Q: What are the target and the starting design, and how do they sit together?

The target, a toxin from Leeuwenhoekiella nanhaiensis, possibly one domain of it: MRVKSALRKIRSVKMLSIQISREAESDLEDISFYTHLEWGERQAEKYLNDLLSCLNLLAKNPLIGQDMSVIQNDLRMFPFKSHYLFFIPKKKSILIVRILGQQMDFEAHL

The starting design, a 77-residue minibinder: MTVEELEEKAKEIIRETDLKAAKSREELRRMLQRAFIRILRLFLNNGLPIEEIRRLMRRIFRFARKEVEKIEEAEKQ

Co-folded model of the target and the binder:
């Protein structure tokens, strides 16, 4: 009884760390952070700050989003802008596996 | 790695990006985007708290802006 309460308290205070795969890094490189006519530095900073906010949400709520275990064990999916973040919650971290456009055939890319 | 070592490595990533070789503003933006994404992954995968990463990324954006400004000033000479 005391052990269950202590475990719940520990989990509620500690966030999972975030790991980004090489494939997700490459996916990000292919996303345009910029609109056609705007200065890019401010837009890139905004995009990455929005991404960090989304990653923070996943770290606090690792079971958020859609269960995609039909495709791959423990895989989950969460929308971010015009893409989906595909991720796997782990014991102490969340692994971001892919970042794919919402119109893509996910099975072909996963 | 310490936070200071990670920040210095991030600045090195920017310096090693040959920004003056960019032939257009679009190419410059793509080179910077790749560098920023590599830096973000470096910070995340080293387990930094998100709010610390946000602070560091702001410093890295300022550093990168200064590097771009140096290139633009040199082109006016």
């Amino acid at each position: 009884m005391r052990v269950k309460s202590a475990l719940r308290k520990i989990r509620s205070v500690k966030m999972l760390s975030i790991q980004i795969s090489r494939e997700a890094e490459s996916d990000l490189e292919d996303i345009s952070f910029y609109t056609h006519l705007e200065w890019g530095e401010r837009q890139a900073e905004k995009y990455l700050n929005d991404l960090l906010s989304c990653l923070n949400l996943l770290a606090k709520n690792p079971l958020i989003g859609q269960d995609m275990s039909v495709i791959q064990n423990d895989l989950r999916m969460f929308p971010f802008k015009s893409h989906y973040l595909f991720f796997i919650p782990k014991k102490k971290s969340i692994l971001i596996v892919r970042i794919l456009g919402q119109q893509m055939d996910f099975e072909a890319h996963l | 790695m310490t936070v200071e070592e990670l920040e210095e490595k991030a600045k090195e990533i920017i310096r090693e990006t040959d920004l003056k070789a960019a032939k257009s503003r679009e190419e410059l933006r793509r080179m910077l985007q790749r560098a920023f994404i590599r830096i973000l992954r470096l910070f995340l995968n080293n387990g930094l708290p998100i709010e610390e990463i946000r602070r560091l990324m702001r410093r890295i954006f300022r550093f990168a802006r200064k590097e771009v400004e140096k290139i633009e000033e040199a082109e006016k000479q």

A: All structures and binding outcomes here are computed estimates, and none has been measured. The binder's second and third helices lie against target helices and a strand. Binder I37, L40, L44, I50, I53 and F61 make nonpolar contacts, R41 and N45 hydrogen-bond to the strand's backbone, and R41 and R65 form salt bridges with target E25 and E41, respectively.

Q: The first trial swaps binder I to K at position 37, L to A at 44 and F to Y at 61. Claim: it binds better than the start. Agree or disagree?

A: Disagree; predicted binding is far worse, with no reliable placement. I37 lay against target E25, L28 and E29, L44 against target I18, I20 and L55, and F61 against target A44, E45 and L48. Adding polarity and removing bulk probably undermines this packing, though no swap can be singled out.

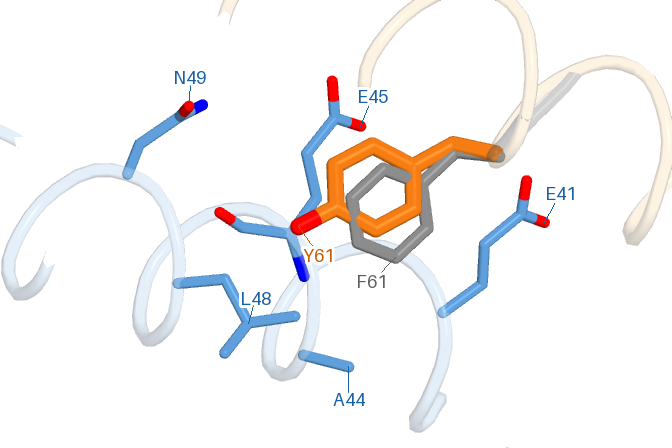
F to Y at 61, overlaid on the earlier pose near target E45 and L48, with the old side chain gray, the new orange and target residues blue. Each close-up shows one of several predicted models, with close polar atoms joined by dashes; a bond that most other predictions lack is treated as absent in the text.

Q: Is I to P at position 37 alone likely to hurt the interaction?

A: No, it is predicted to stay about the same. Proline keeps the contacts with target E25, L28 and E29, while binder L40 loses target L52 and binder I50 gains target I18. Proline usually strains a helix, but its nonpolar ring apparently serves here.

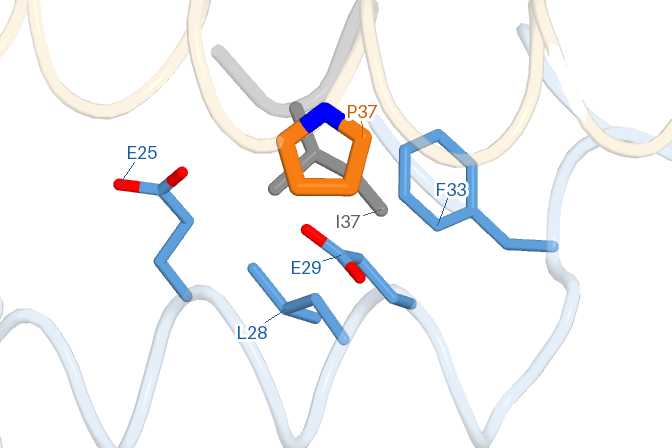
I to P at 37, beside target E25, L28 and E29.

Q: Does I to S at position 53 weaken or strengthen the grip?

A: It strengthens the predicted grip, and this variant becomes the incumbent. I53 touched target L52, whereas serine has no lasting partner. However, binder L44 now reaches target L52, and binder I50 gains target I18 and L55. The smaller residue may let its neighbors settle into this hydrophobic patch.

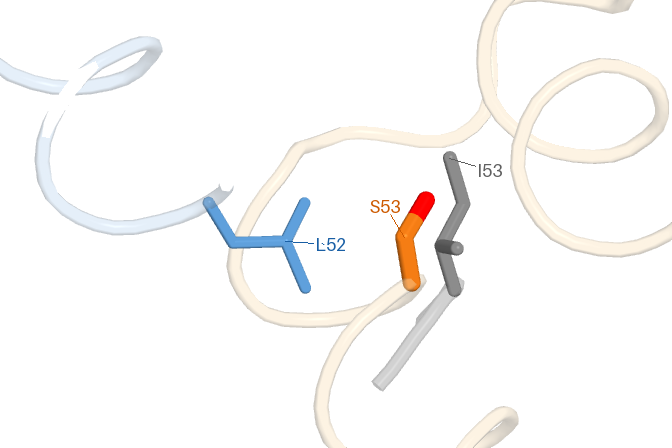
I to S at 53, near target L52.

Q: Before I order D to N at position 18, R to Y at 29 and Q to L at 33, do they hurt binding?

A: Yes, predicted binding suffers badly. Binder position 18, in a loop, stays off the interface. The pose shifts, and position 29 trades target Y34 for H36 and E41. L33 touches target S32 and H36 but lacks glutamine's hydrogen bonds to the target backbone, while binder L44 loses target I18 and L52. Either loss could contribute.

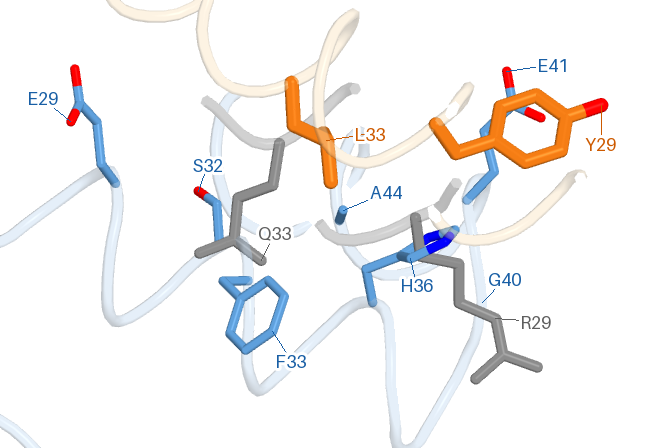
Q to L at 33 and R to Y at 29, near target S32, H36 and E41.

Q: Is R to E at position 34, with I to L at 50 and R to D at 55, worth pursuing?

A: No, it is predicted to bind far worse, and its placement is uncertain. R34 lay against target E29, which could repel a glutamate. I50 fitted among target I18, L52, L55 and N56, where leucine's different branching might matter. R55 sat near the like-charged target R11.

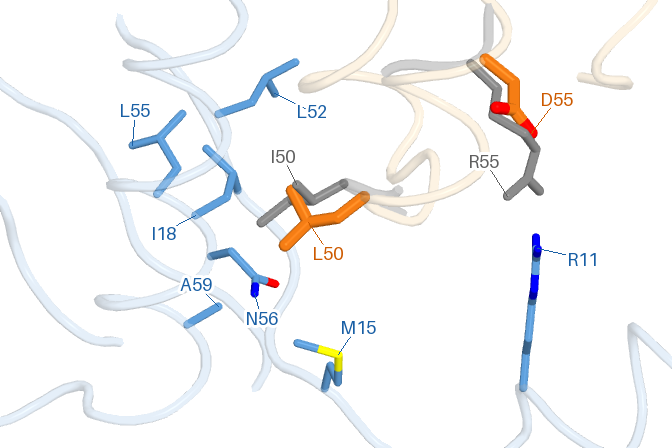
I to L at 50 and R to D at 55, overlaid on the earlier pose near target R11, I18 and L52.

Q: Claim: R to Q at position 54 beats the incumbent. Agree or disagree?

A: Disagree; modelled binding is worse. Glutamine preserves arginine's hydrogen bonds to target S53 and the N49 backbone, and its contact with target L52. But the pose shifts, and binder Q33 exchanges its bonds to the target backbone for one to S32. The local contacts do not explain the decline.

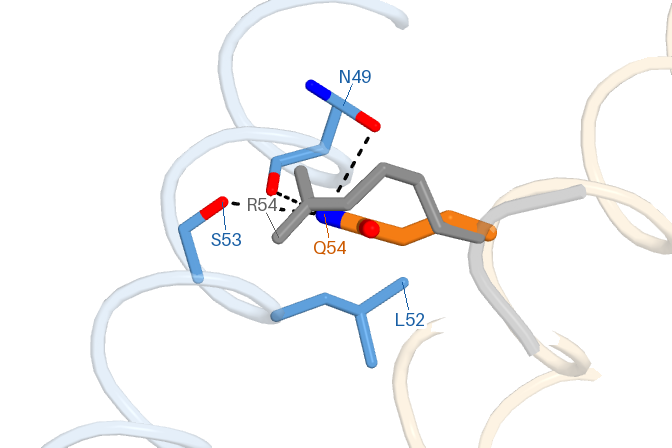
R to Q at 54, beside target N49, L52 and S53.

Q: Are L to M at position 40, L to E at 44 and R to L at 54 likely to hurt?

A: Yes, severely, by prediction, and no dependable pose emerges. All three original residues touched target L52. Glutamate at 44 would put a charge among hydrophobic side chains, and leucine at 54 cannot make arginine's hydrogen bonds. Both are plausible causes.

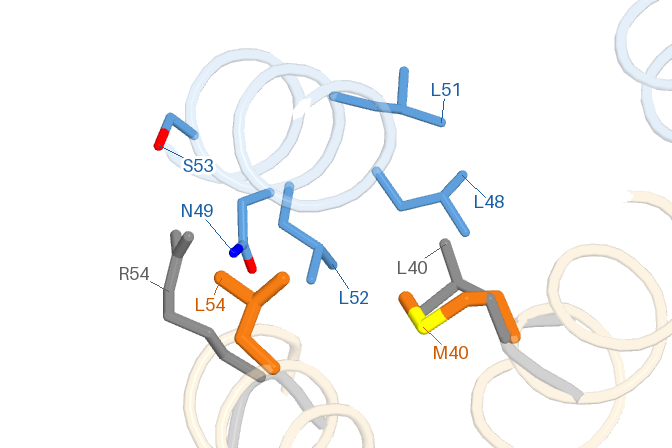
R to L at 54 and L to M at 40, overlaid on the earlier pose near target N49, L52 and S53.

Q: Does R to D at position 55 alone weaken or strengthen the grip?

A: Neither; the computed grip is essentially unchanged. Aspartate removes the like-charge pairing with target R11 but finds no regular partner. The earlier loss involving this swap therefore probably came from positions 34 or 50, or from the combination.

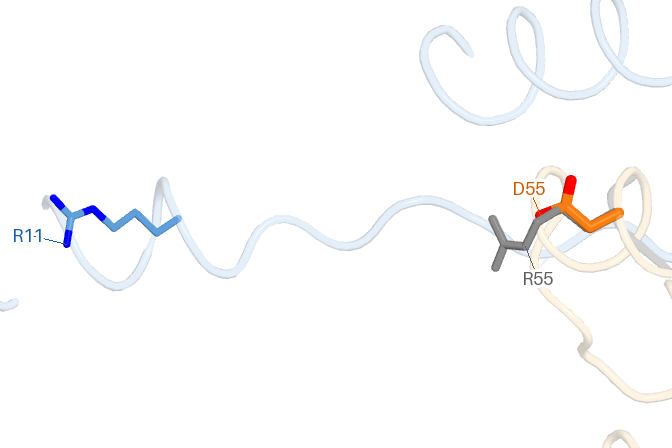
R to D at 55, near target R11.

Q: Would ordering R to Y at position 29, F to L at 36 and R to E at 58 cost any binding?

A: No, they are predicted to help, and all three join S53 in the new incumbent. Y29 leaves target Y34 for F33, H36 and L37, a surface suited to an aromatic ring. L36 gives up faint contacts with target A44 and L48, and E58 only grazes target N49. The pose shifts, bringing binder E26 and R30 against target F33. Tyrosine is a tempting explanation, but it is not isolated and also appeared in a much poorer variant.

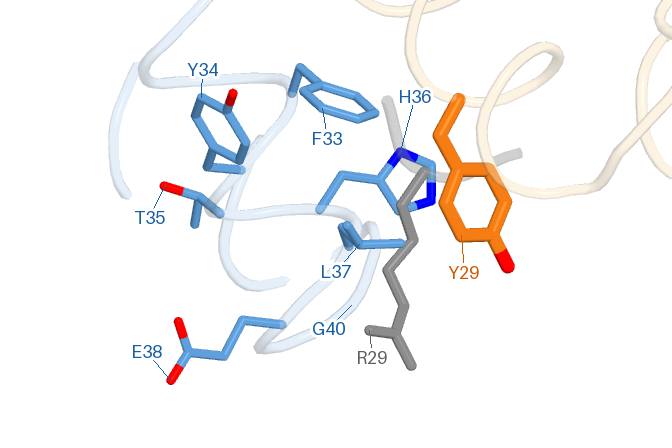
R to Y at 29, near target F33, Y34, H36 and L37.

Q: Is R to N at position 30 worth pursuing?

A: No, expected binding is worse. Asparagine still touches target F33, but binder Y29 loses target L37. Arginine's long, positive side chain may cover the aromatic ring better.

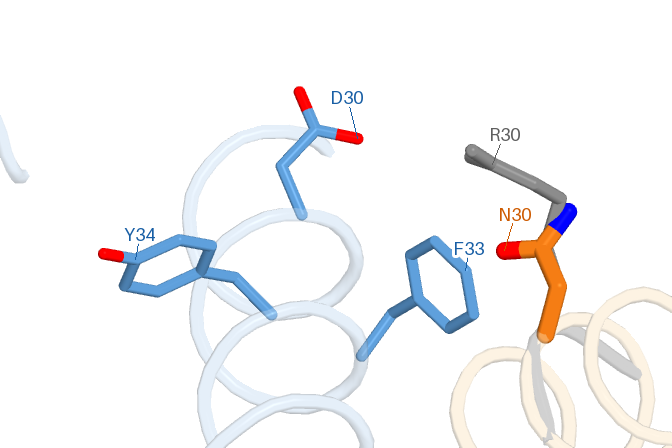
R to N at 30, beside target F33.

Q: Claim: R to P at position 38, L to I at 44 and E to P at 58 improve on the incumbent. Agree or disagree?

A: Disagree; predicted binding is far worse, without a trustworthy pose. R38 and E58 only skimmed the target, but prolines could distort both binding helices. Isoleucine might also fit target I18, I20 and L52 less well than leucine.

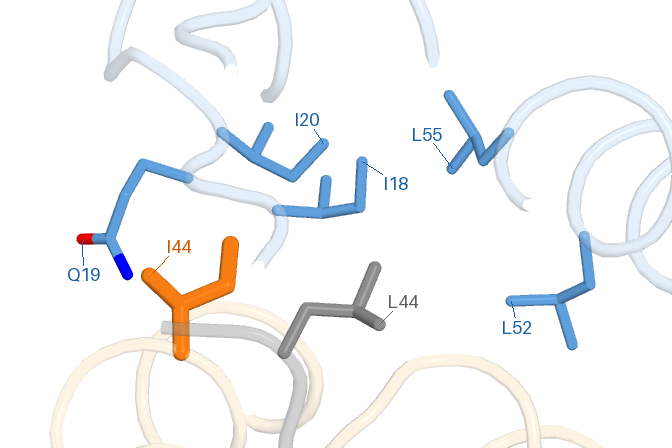
L to I at 44, overlaid on the earlier pose near target I18, I20 and L52.

Q: Are L to N at position 32, R to Y at 38 and R to L at 54 likely to do harm?

A: Yes, the predicted loss is large. Positions 32 and 38 remain marginal contacts. L54 rests against target N49 and L52 but gives up the hydrogen bonds to target N49 and S53. Binder Y29 also loses target F33 and L37, and binder N45 a bond to target Q19, so the damage appears widespread.

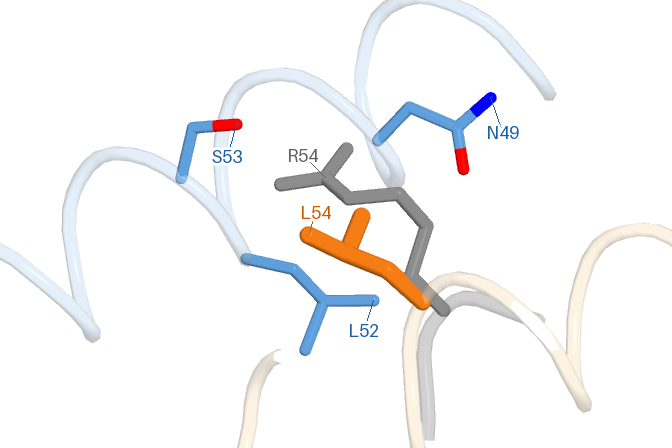
R to L at 54, beside target N49, L52 and S53.

Q: Do R to E at position 38, F to W at 61 and R to K at 65 weaken or strengthen the grip?

A: They weaken it in the model. E38 sits near the like-charged target E25. The bulkier W61 leaves target E45 and L48 for E41, and K65 keeps the salt bridge to target E41 but not to E45. Any of these could contribute.

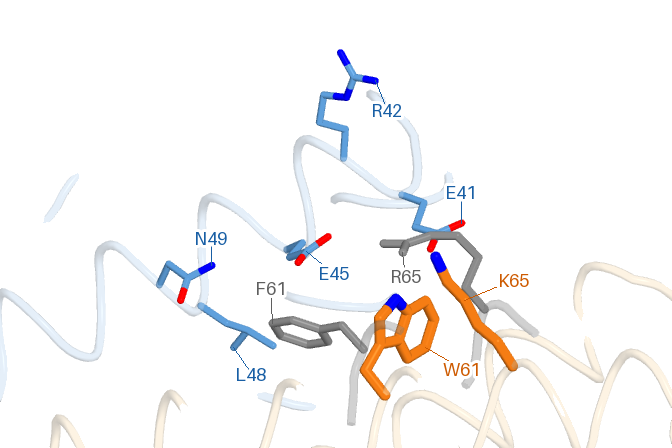
F to W at 61 and R to K at 65, near target E41, E45 and L48.

Q: Before I order Q to R at position 33, N to S at 45 and I to K at 50, do they hurt?

A: Yes, predicted binding falls sharply, and the binder cannot be placed with confidence. Q33 hydrogen-bonded to target S32 and H36, and N45 to target Q19 and I20. Different side-chain lengths could break those bonds, while K50 would bring charge into the hydrophobic patch.

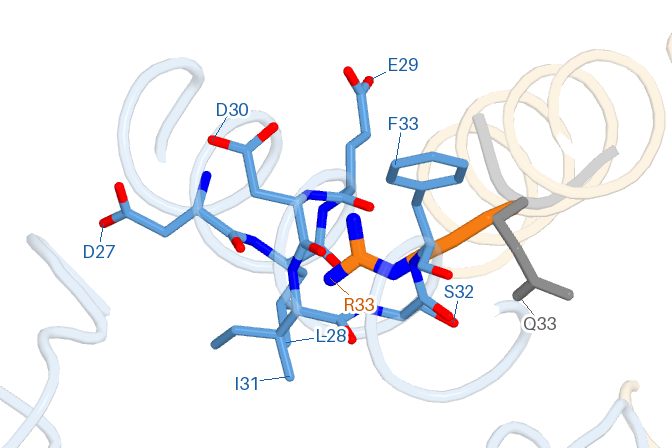
Q to R at 33, overlaid on the earlier pose near target E29, S32 and F33.

Q: Is R to Q at position 54 worth pursuing on this incumbent?

A: Not for binding, which is predicted to be about equal. Glutamine retains the hydrogen bonds to target N49 and S53 and the contact with target L52, though binder I50 loses target L55. This swap was unfavorable earlier, so its effect seems to depend on the surrounding design.

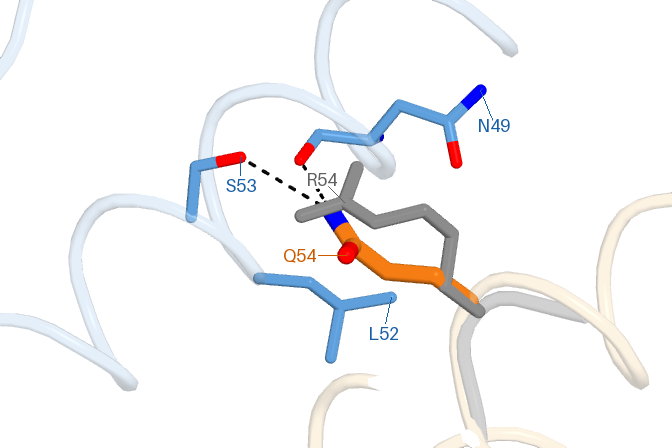
R to Q at 54 in the Y29 design, beside target N49, L52 and S53.

Q: Claim: E to N at position 26, L to Q at 32 and R to E at 65 make a better binder. Agree or disagree?

A: Disagree; the prediction is about level. N26 moves from target F33 to L37, and Q32 hydrogen-bonds to target E41. E65 exchanges salt bridges with target E41 and E45 for one with R42, while binder R62 picks up target E45. These new pairings may offset the lost ones.

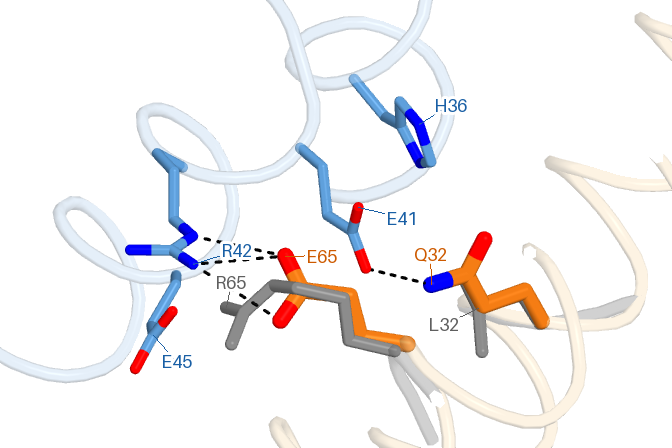
R to E at 65 and L to Q at 32, near target E41, R42 and E45.

Q: Is L to W at position 44 likely to hurt?

A: Yes, modelled binding is worse. Tryptophan keeps target I18, I20 and L52 and adds I96, but binder N45 loses its contact and backbone hydrogen bond with target Q19. The large ring may wedge the binder away from the strand.

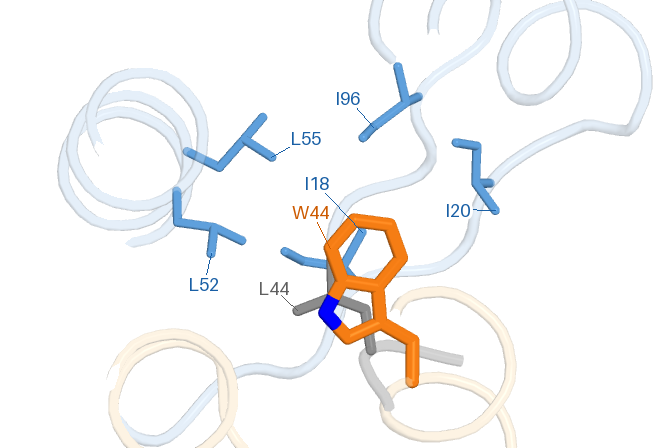
L to W at 44, among target I18, I20, L52 and I96.

Q: Does E to K at position 58 weaken or strengthen the grip?

A: Neither, according to the prediction. Glutamate only brushed target N49, and lysine makes no persistent contact, so charge here seems to matter little.

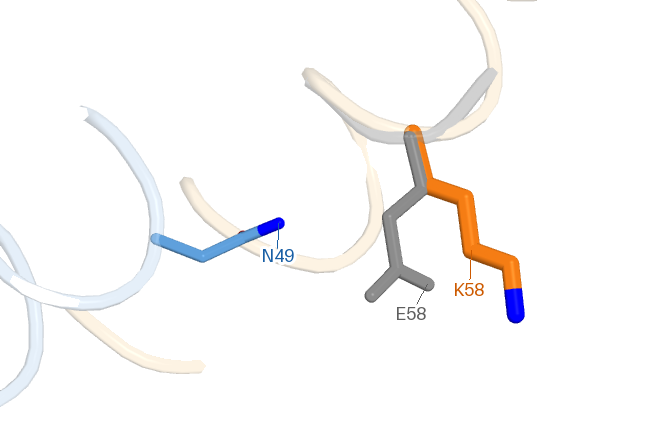
E to K at 58, near target N49.

Q: Which design comes out best overall?

A: The incumbent carrying I to S at position 53, R to Y at 29, F to L at 36 and R to E at 58. It is predicted to bind far better than the start, with a confidently modelled interface.

Its sequence: MTVEELEEKAKEIIRETDLKAAKSREELYRMLQRALIRILRLFLNNGLPIEESRRLMERIFRFARKEVEKIEEAEKQ

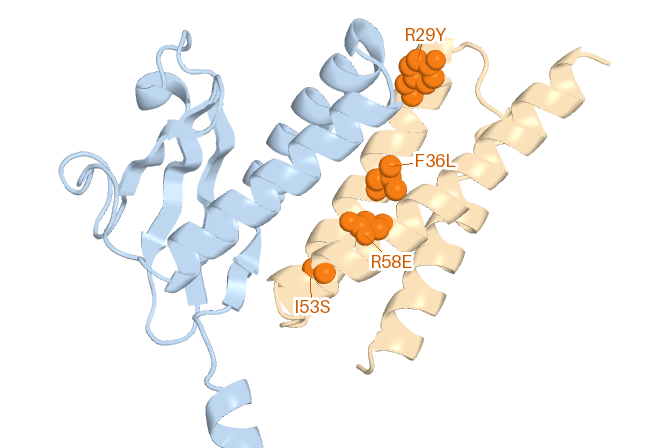
The final complex, with the target pale blue, the binder pale orange and side chains that differ from the start as orange spheres.

Q: What does this target want from a binder?

A: The predictions favor nonpolar side chains over target I18, I20, L52 and L55, supplied by binder L40, L44 and I50, with a small serine nearby at 53. Binder I37 and F61 cover target L28 and L48. Around target F33, H36 and L37, the favored design offers an aromatic residue at 29, arginine at 30 and a hydrogen-bonding glutamine at 33.

Polar contacts complete the modelled interface: binder R41 and N45 bond to the target strand, R41 pairs with target E25, and a long hydrogen-bond donor at 54, preferably arginine, reaches target N49 and S53. Charges at binder positions 55 and 58 look flexible, as does 65 when other pairings compensate.

The predictions argue against tryptophan at 44 and asparagine at 30. Less certainly, since these swaps came in groups, they discourage charge at 44 or 50, leucine at 54, and prolines at 38 and 58.